Biochemist: The target is a JAB domain-containing protein from Rhizobiaceae, and the site mixes greasy and charged side chains across strands and loops. How does a small helical binder cover the first kind while satisfying the second?

The target sequence is: MDNIVLEWQPAKFVLIHLDCLKKMSRYTRGSERDREAGGIFLGNYRGLHTEITAITEPLPLDRRGRFVFDRNDPGHHQAARSAWTRSGRTTTFTGEWHTHPEDVPFPSSVDLGTWAELVKKSVDPLTFIILGWRSNWYGVGHGGRIYPARPVS

The starting 92-residue minibinder is: MLSKKQLLKLIRRAESYIEQLISRAKKSTTRQFLQKKLSSLYRLQRSVENGKNLDEAWSIIPDILTEAENKFLADNGNDDDFDFFFDFDDDD

Structural biologist: Mainly with helices 1 and 3, which face the target's nonpolar Val5, Phe13 and Leu15 and its charged Glu7, Lys12 and Arg46. The structures and the effects of all binder mutations are computed predictions, not measurements.

Biochemist: What does leucine 10 to lysine do?

Structural biologist: Predicted affinity falls sharply. Leu10, in helix 1, rests against the target's Val5, Phe13 and Val152, and the mutant cannot be placed reliably. Burying a charge among those hydrophobic groups is probably too costly.

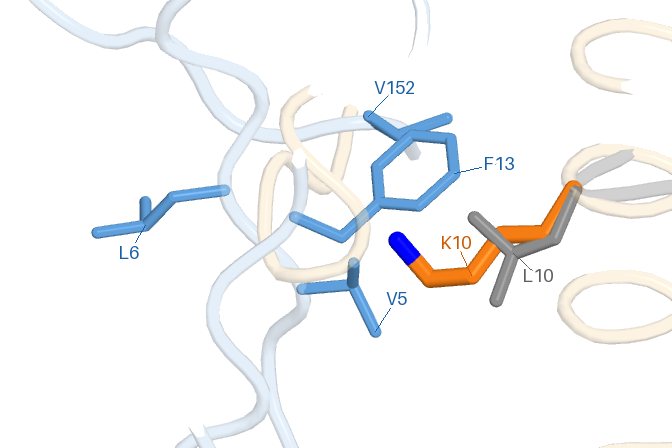
Leucine 10 to lysine, overlaid on the earlier pose, with the old side chain gray, the new one orange, and target Val5, Phe13 and Val152 blue. Here and below, any dashes link polar atoms that lie close in one sampled model; some don't hold up in repeat predictions, and the text doesn't count them.

Biochemist: And leucine 2 to tyrosine, serine 59 to glutamine and phenylalanine 86 to methionine?

Structural biologist: That mutant is predicted to bind more weakly. In the opening loop, Tyr2 keeps target Leu15 and hydrogen-bonds to target Glu51, but gives up Val5, while binder Trp58 loses its own bond to Glu51. Gln59 still meets target Arg46, and Met86 loses a glancing contact with target Pro10. The blame cannot be divided.

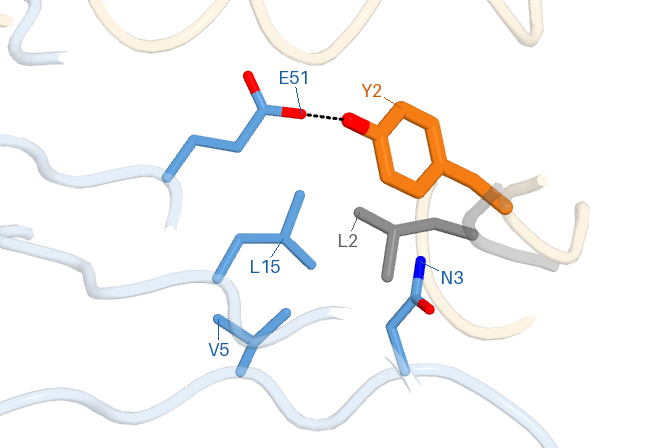
Leucine 2 to tyrosine, with target Val5, Leu15 and Glu51.

Biochemist: Tryptophan 58 to leucine?

Structural biologist: It is predicted to weaken binding greatly. From helix 3, the indole covers target Phe13, Leu15 and Glu51, hydrogen-bonding to the last. Leucine only grazes Leu15, and binder Leu2, Gln6 and Ser59 lose contacts too. It seems too small for this space.

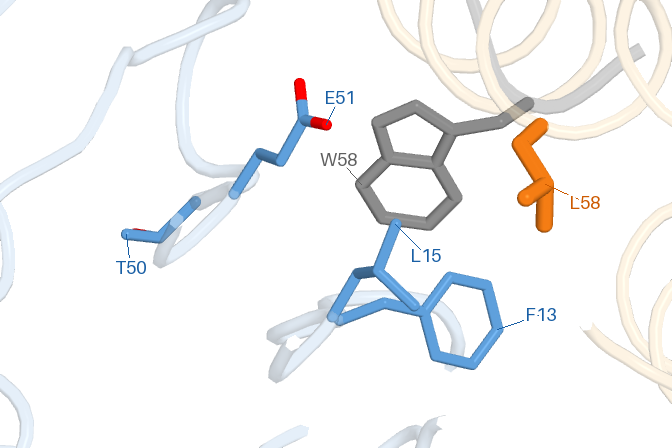
Tryptophan 58 to leucine, with target Phe13, Leu15 and Glu51.

Biochemist: What about glutamate 69 to glycine?

Structural biologist: Predicted affinity falls. The salt bridge to target Lys12 disappears and the binder shifts. Glycine's flexibility may also loosen helix 3.

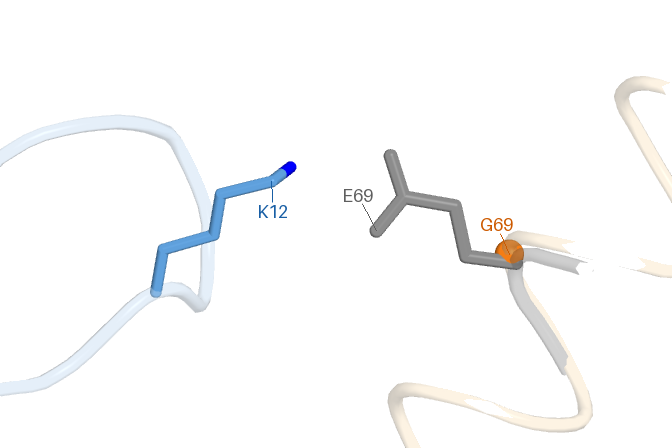
Glutamate 69 to glycine, with target Lys12.

Biochemist: Serine 59 to threonine?

Structural biologist: Predicted binding is about the same. Both small hydroxyl side chains lie against target Arg46. The starting design remains the incumbent, the best so far, on which each mutant is built and against which it is judged.

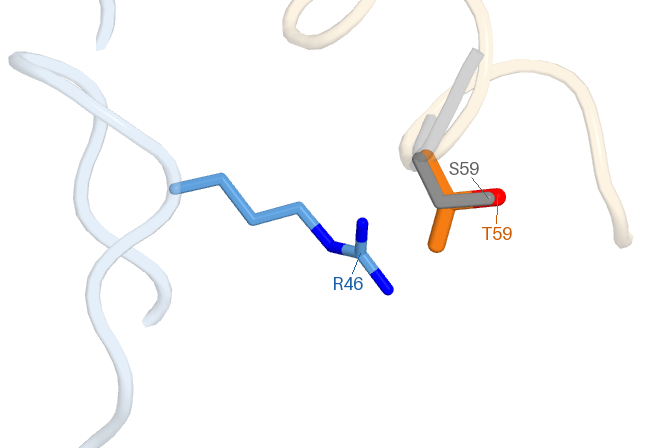
Serine 59 to threonine, with target Arg46.

Biochemist: Proline 62 to valine?

Structural biologist: This mutant is predicted to bind more tightly and becomes the incumbent. Valine touches target Arg46 and His49, as proline does. Binder Arg13 gains packing against target Glu7, while Trp58 lets go of Glu51. Those contacts hardly explain the gain; perhaps restoring a backbone NH steadies helix 3.

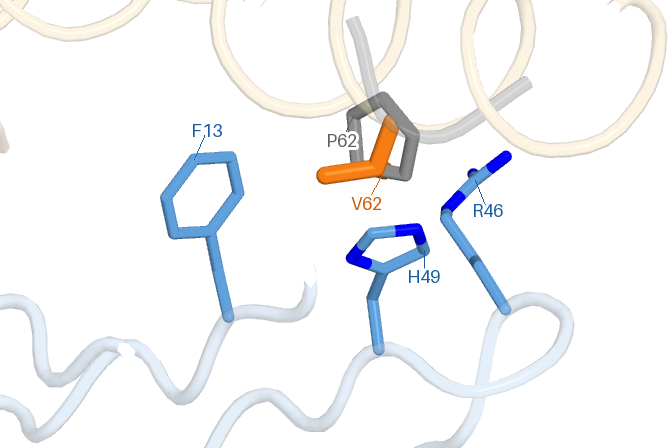
Proline 62 to valine, with target Phe13, Arg46 and His49.

Biochemist: Aspartate 83 to threonine?

Structural biologist: Predicted affinity holds level, so it is not kept. Neither residue at this helix 4 position makes lasting contact with the target.

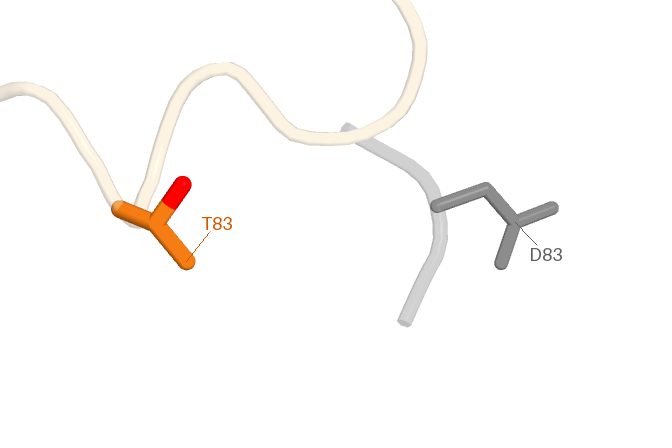
Aspartate 83 to threonine, with the old binder overlaid on the new pose and no target residue near enough to draw.

Biochemist: How about lysine 9 to leucine, glutamine 20 to lysine and glutamate 49 to lysine?

Structural biologist: Predicted binding scarcely changes, and the incumbent stays. In helix 1, Leu9 gives up lysine's hydrogen bond to the backbone of target Val152 but lies against Val152 and Ser153. Binder Arg13 loses some packing, and positions 20 and 49 stay off the interface.

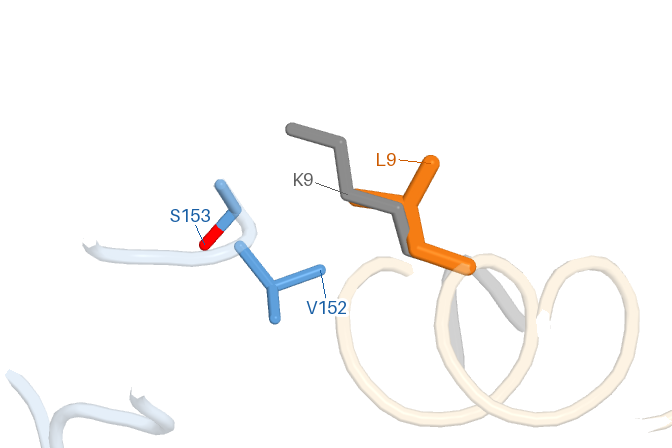
Lysine 9 to leucine, with target Val152 and Ser153.

Biochemist: Leucine 65 to tyrosine?

Structural biologist: The mutant is predicted to bind far more weakly. Tyr65, in helix 3, keeps leucine's target partners, Ala11, Phe13 and His49, but binder Leu10 and Arg13 both come off Phe13. The larger ring may crowd them away, and new contacts elsewhere apparently fail to compensate.

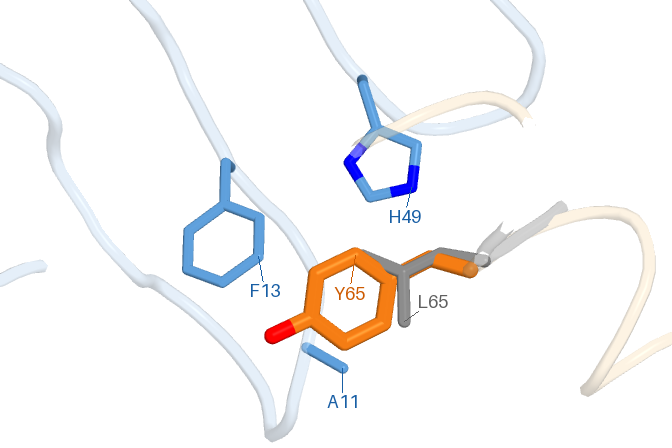
Leucine 65 to tyrosine, with target Ala11, Phe13 and His49.

Biochemist: Serine 3 to threonine?

Structural biologist: Predicted affinity is essentially unchanged, so serine stays. In this loop, either residue just brushes target Asp2.

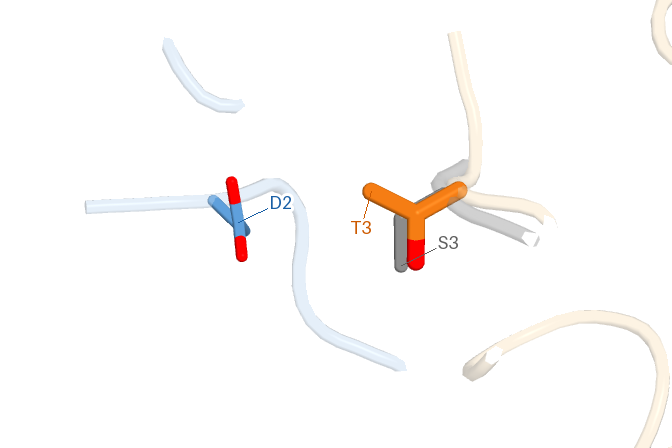
Serine 3 to threonine, with target Asp2.

Biochemist: What of leucine 10 to tyrosine, serine 59 to aspartate and glutamate 69 to alanine?

Structural biologist: Together they are predicted to weaken binding severely, and no dependable arrangement emerges. Tyrosine may be too bulky for Leu10's place, and alanine cannot pair with target Lys12, but the effects are not separable.

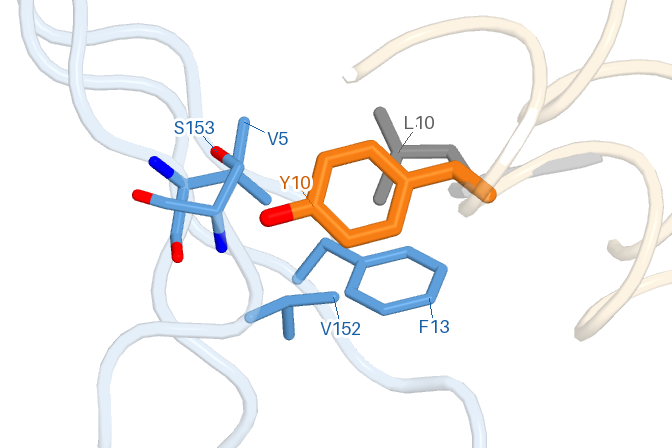
Leucine 10 to tyrosine, overlaid on the earlier pose, with target Val5, Phe13 and Val152.

Biochemist: Leucine 10 to phenylalanine, arginine 13 to alanine and tryptophan 58 to tyrosine?

Structural biologist: Predicted affinity falls steeply, and the binder's placement is uncertain. All three original residues touch target Phe13, and Arg13, in helix 1, also forms a salt bridge with target Glu7, so several supports probably go at once.

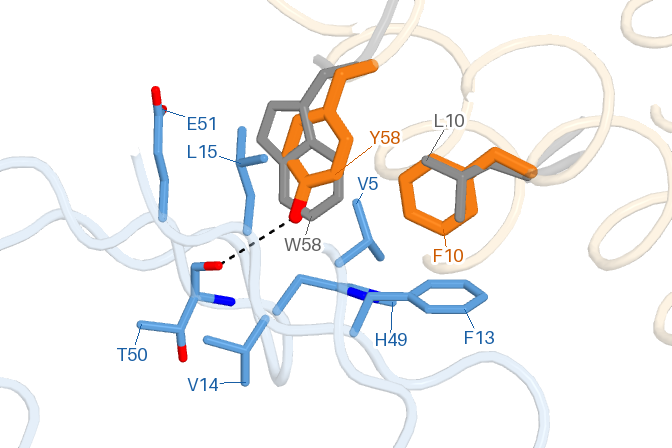
Tryptophan 58 to tyrosine and leucine 10 to phenylalanine, with target Val5, Phe13 and Leu15.

Biochemist: And tryptophan 58 to tyrosine alone?

Structural biologist: It is predicted to bind more weakly, though less drastically than that triple mutant. Tyrosine still reaches target Phe13 and Leu15, while binder Arg13 loses packing against Glu7 and Phe13. A smaller aromatic ring seems to replace the indole only partly, yet better than leucine.

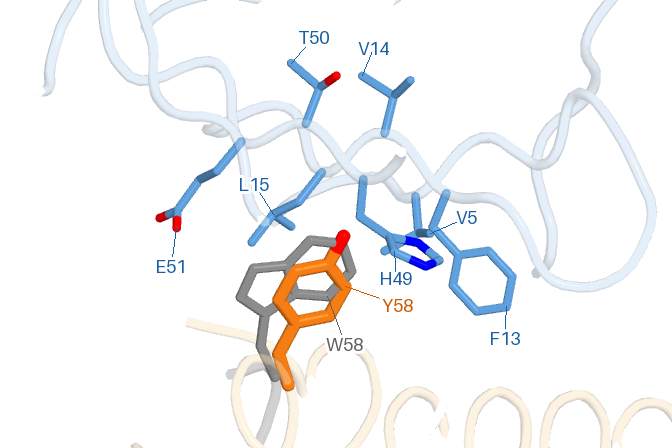
Tryptophan 58 to tyrosine, with target Phe13, Leu15 and Glu51.

Biochemist: Arginine 13 to leucine, serine 59 to histidine and leucine 65 to proline?

Structural biologist: A large fall in affinity is predicted. Leu13 touches target Phe13 and Val152 but forfeits the Glu7 salt bridge, while His59 stays against target Arg46. Pro65 retains only target Ala11 and may distort helix 3. Any of these could contribute.

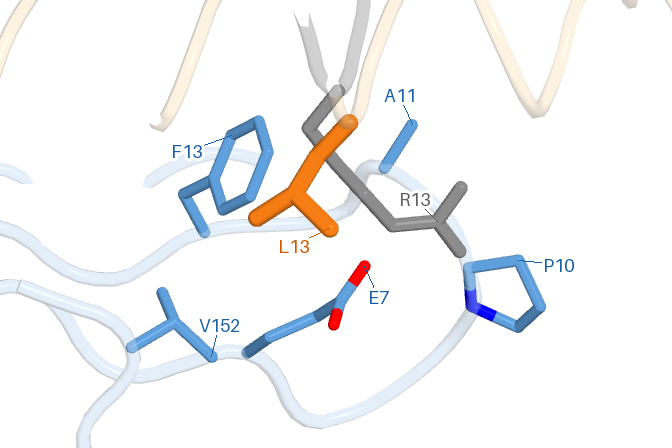
Arginine 13 to leucine, with target Glu7, Phe13 and Val152.

Biochemist: Leucine 10 to tyrosine, threonine 66 to asparagine and glutamate 69 to methionine?

Structural biologist: This combination is predicted to bind much more weakly, with no trustworthy model of the complex. Thr66 only skims target Arg46, Gly47 and His49, so disturbed packing at position 10 and the missing charge at 69 are likelier causes.

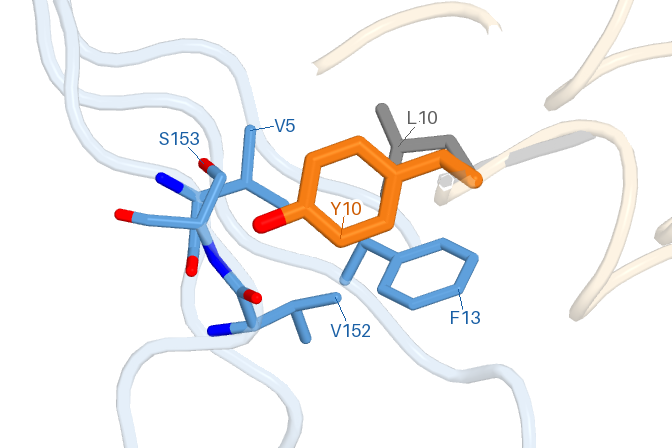
Leucine 10 to tyrosine, superimposed on the earlier pose, with target Val5, Phe13, Val152 and Ser153.

Biochemist: Serine 3 to isoleucine, leucine 10 to threonine and tyrosine 17 to asparagine?

Structural biologist: They are predicted to weaken binding greatly. Ile3 settles against target Asp2, but Thr10 keeps only target Phe13. Asn17 keeps target Ala11 while losing Pro10 and a hydrogen bond to Lys12. Helix 1 plausibly covers too little nonpolar surface.

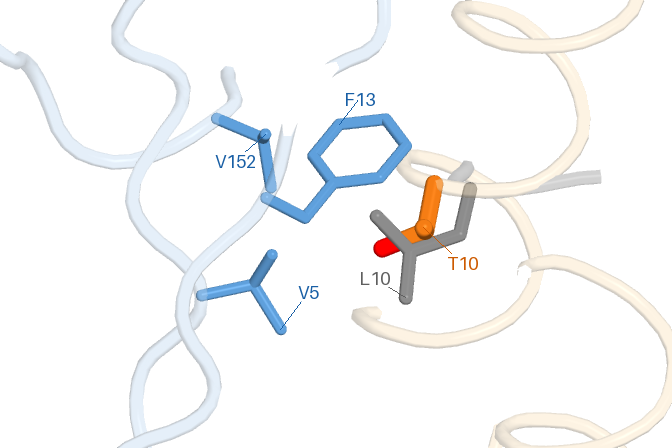
Leucine 10 to threonine, with target Val5, Phe13 and Val152.

Biochemist: Lysine 52 to glutamate, glutamate 69 to aspartate and aspartate 87 to alanine?

Structural biologist: Predicted affinity rises, making this the incumbent. Asp69 preserves the salt bridge to target Lys12 with a shorter side chain, which may cost less to immobilize. Loop position 52 and helix 4 position 87 make no persistent target contact before or after. The contacts do not reveal which mutation helps.

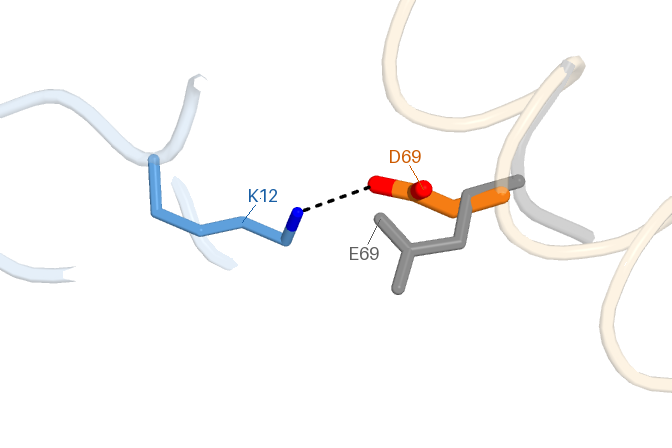
Glutamate 69 to aspartate, with target Lys12.

Biochemist: Which design is best overall?

Structural biologist: That one, which combines those three mutations with proline 62 to valine. It is predicted to bind far more tightly than the start, with a confidently modelled interface.

Its sequence is: MLSKKQLLKLIRRAESYIEQLISRAKKSTTRQFLQKKLSSLYRLQRSVENGENLDEAWSIIVDILTEADNKFLADNGNDDDFDFFFAFDDDD

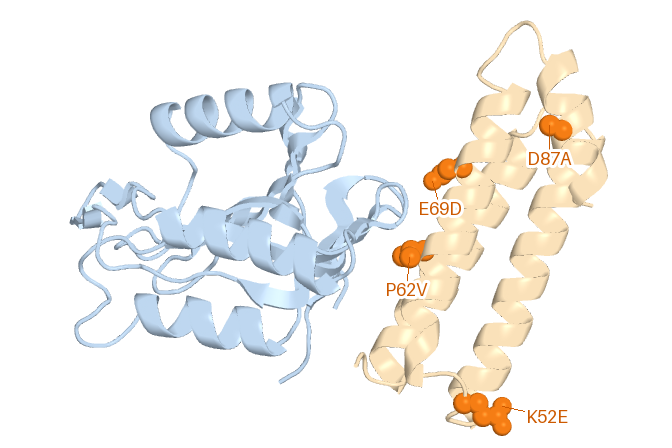
The final complex, with the target pale blue, the binder pale orange, and side chains that differ from the start as orange spheres.

Biochemist: So what does this target want from a binder?

Structural biologist: The predictions favor closely fitted hydrophobic side chains around target Phe13: leucines at binder positions 10 and 65, and tryptophan at 58. Around them, binder Arg13, Asp63 and an acidic residue at 69 pair with target Glu7, Arg46 and Lys12, respectively, and binder Tyr17 covers target Pro10 and Ala11. Of those four positions, only 69 is changed on its own. Valine is favored over proline at 62, while 3, 59 and 83 tolerate threonine. The predictions argue against lysine at 10, smaller side chains at 58, tyrosine at 65, and leaving target Lys12 without its acidic partner.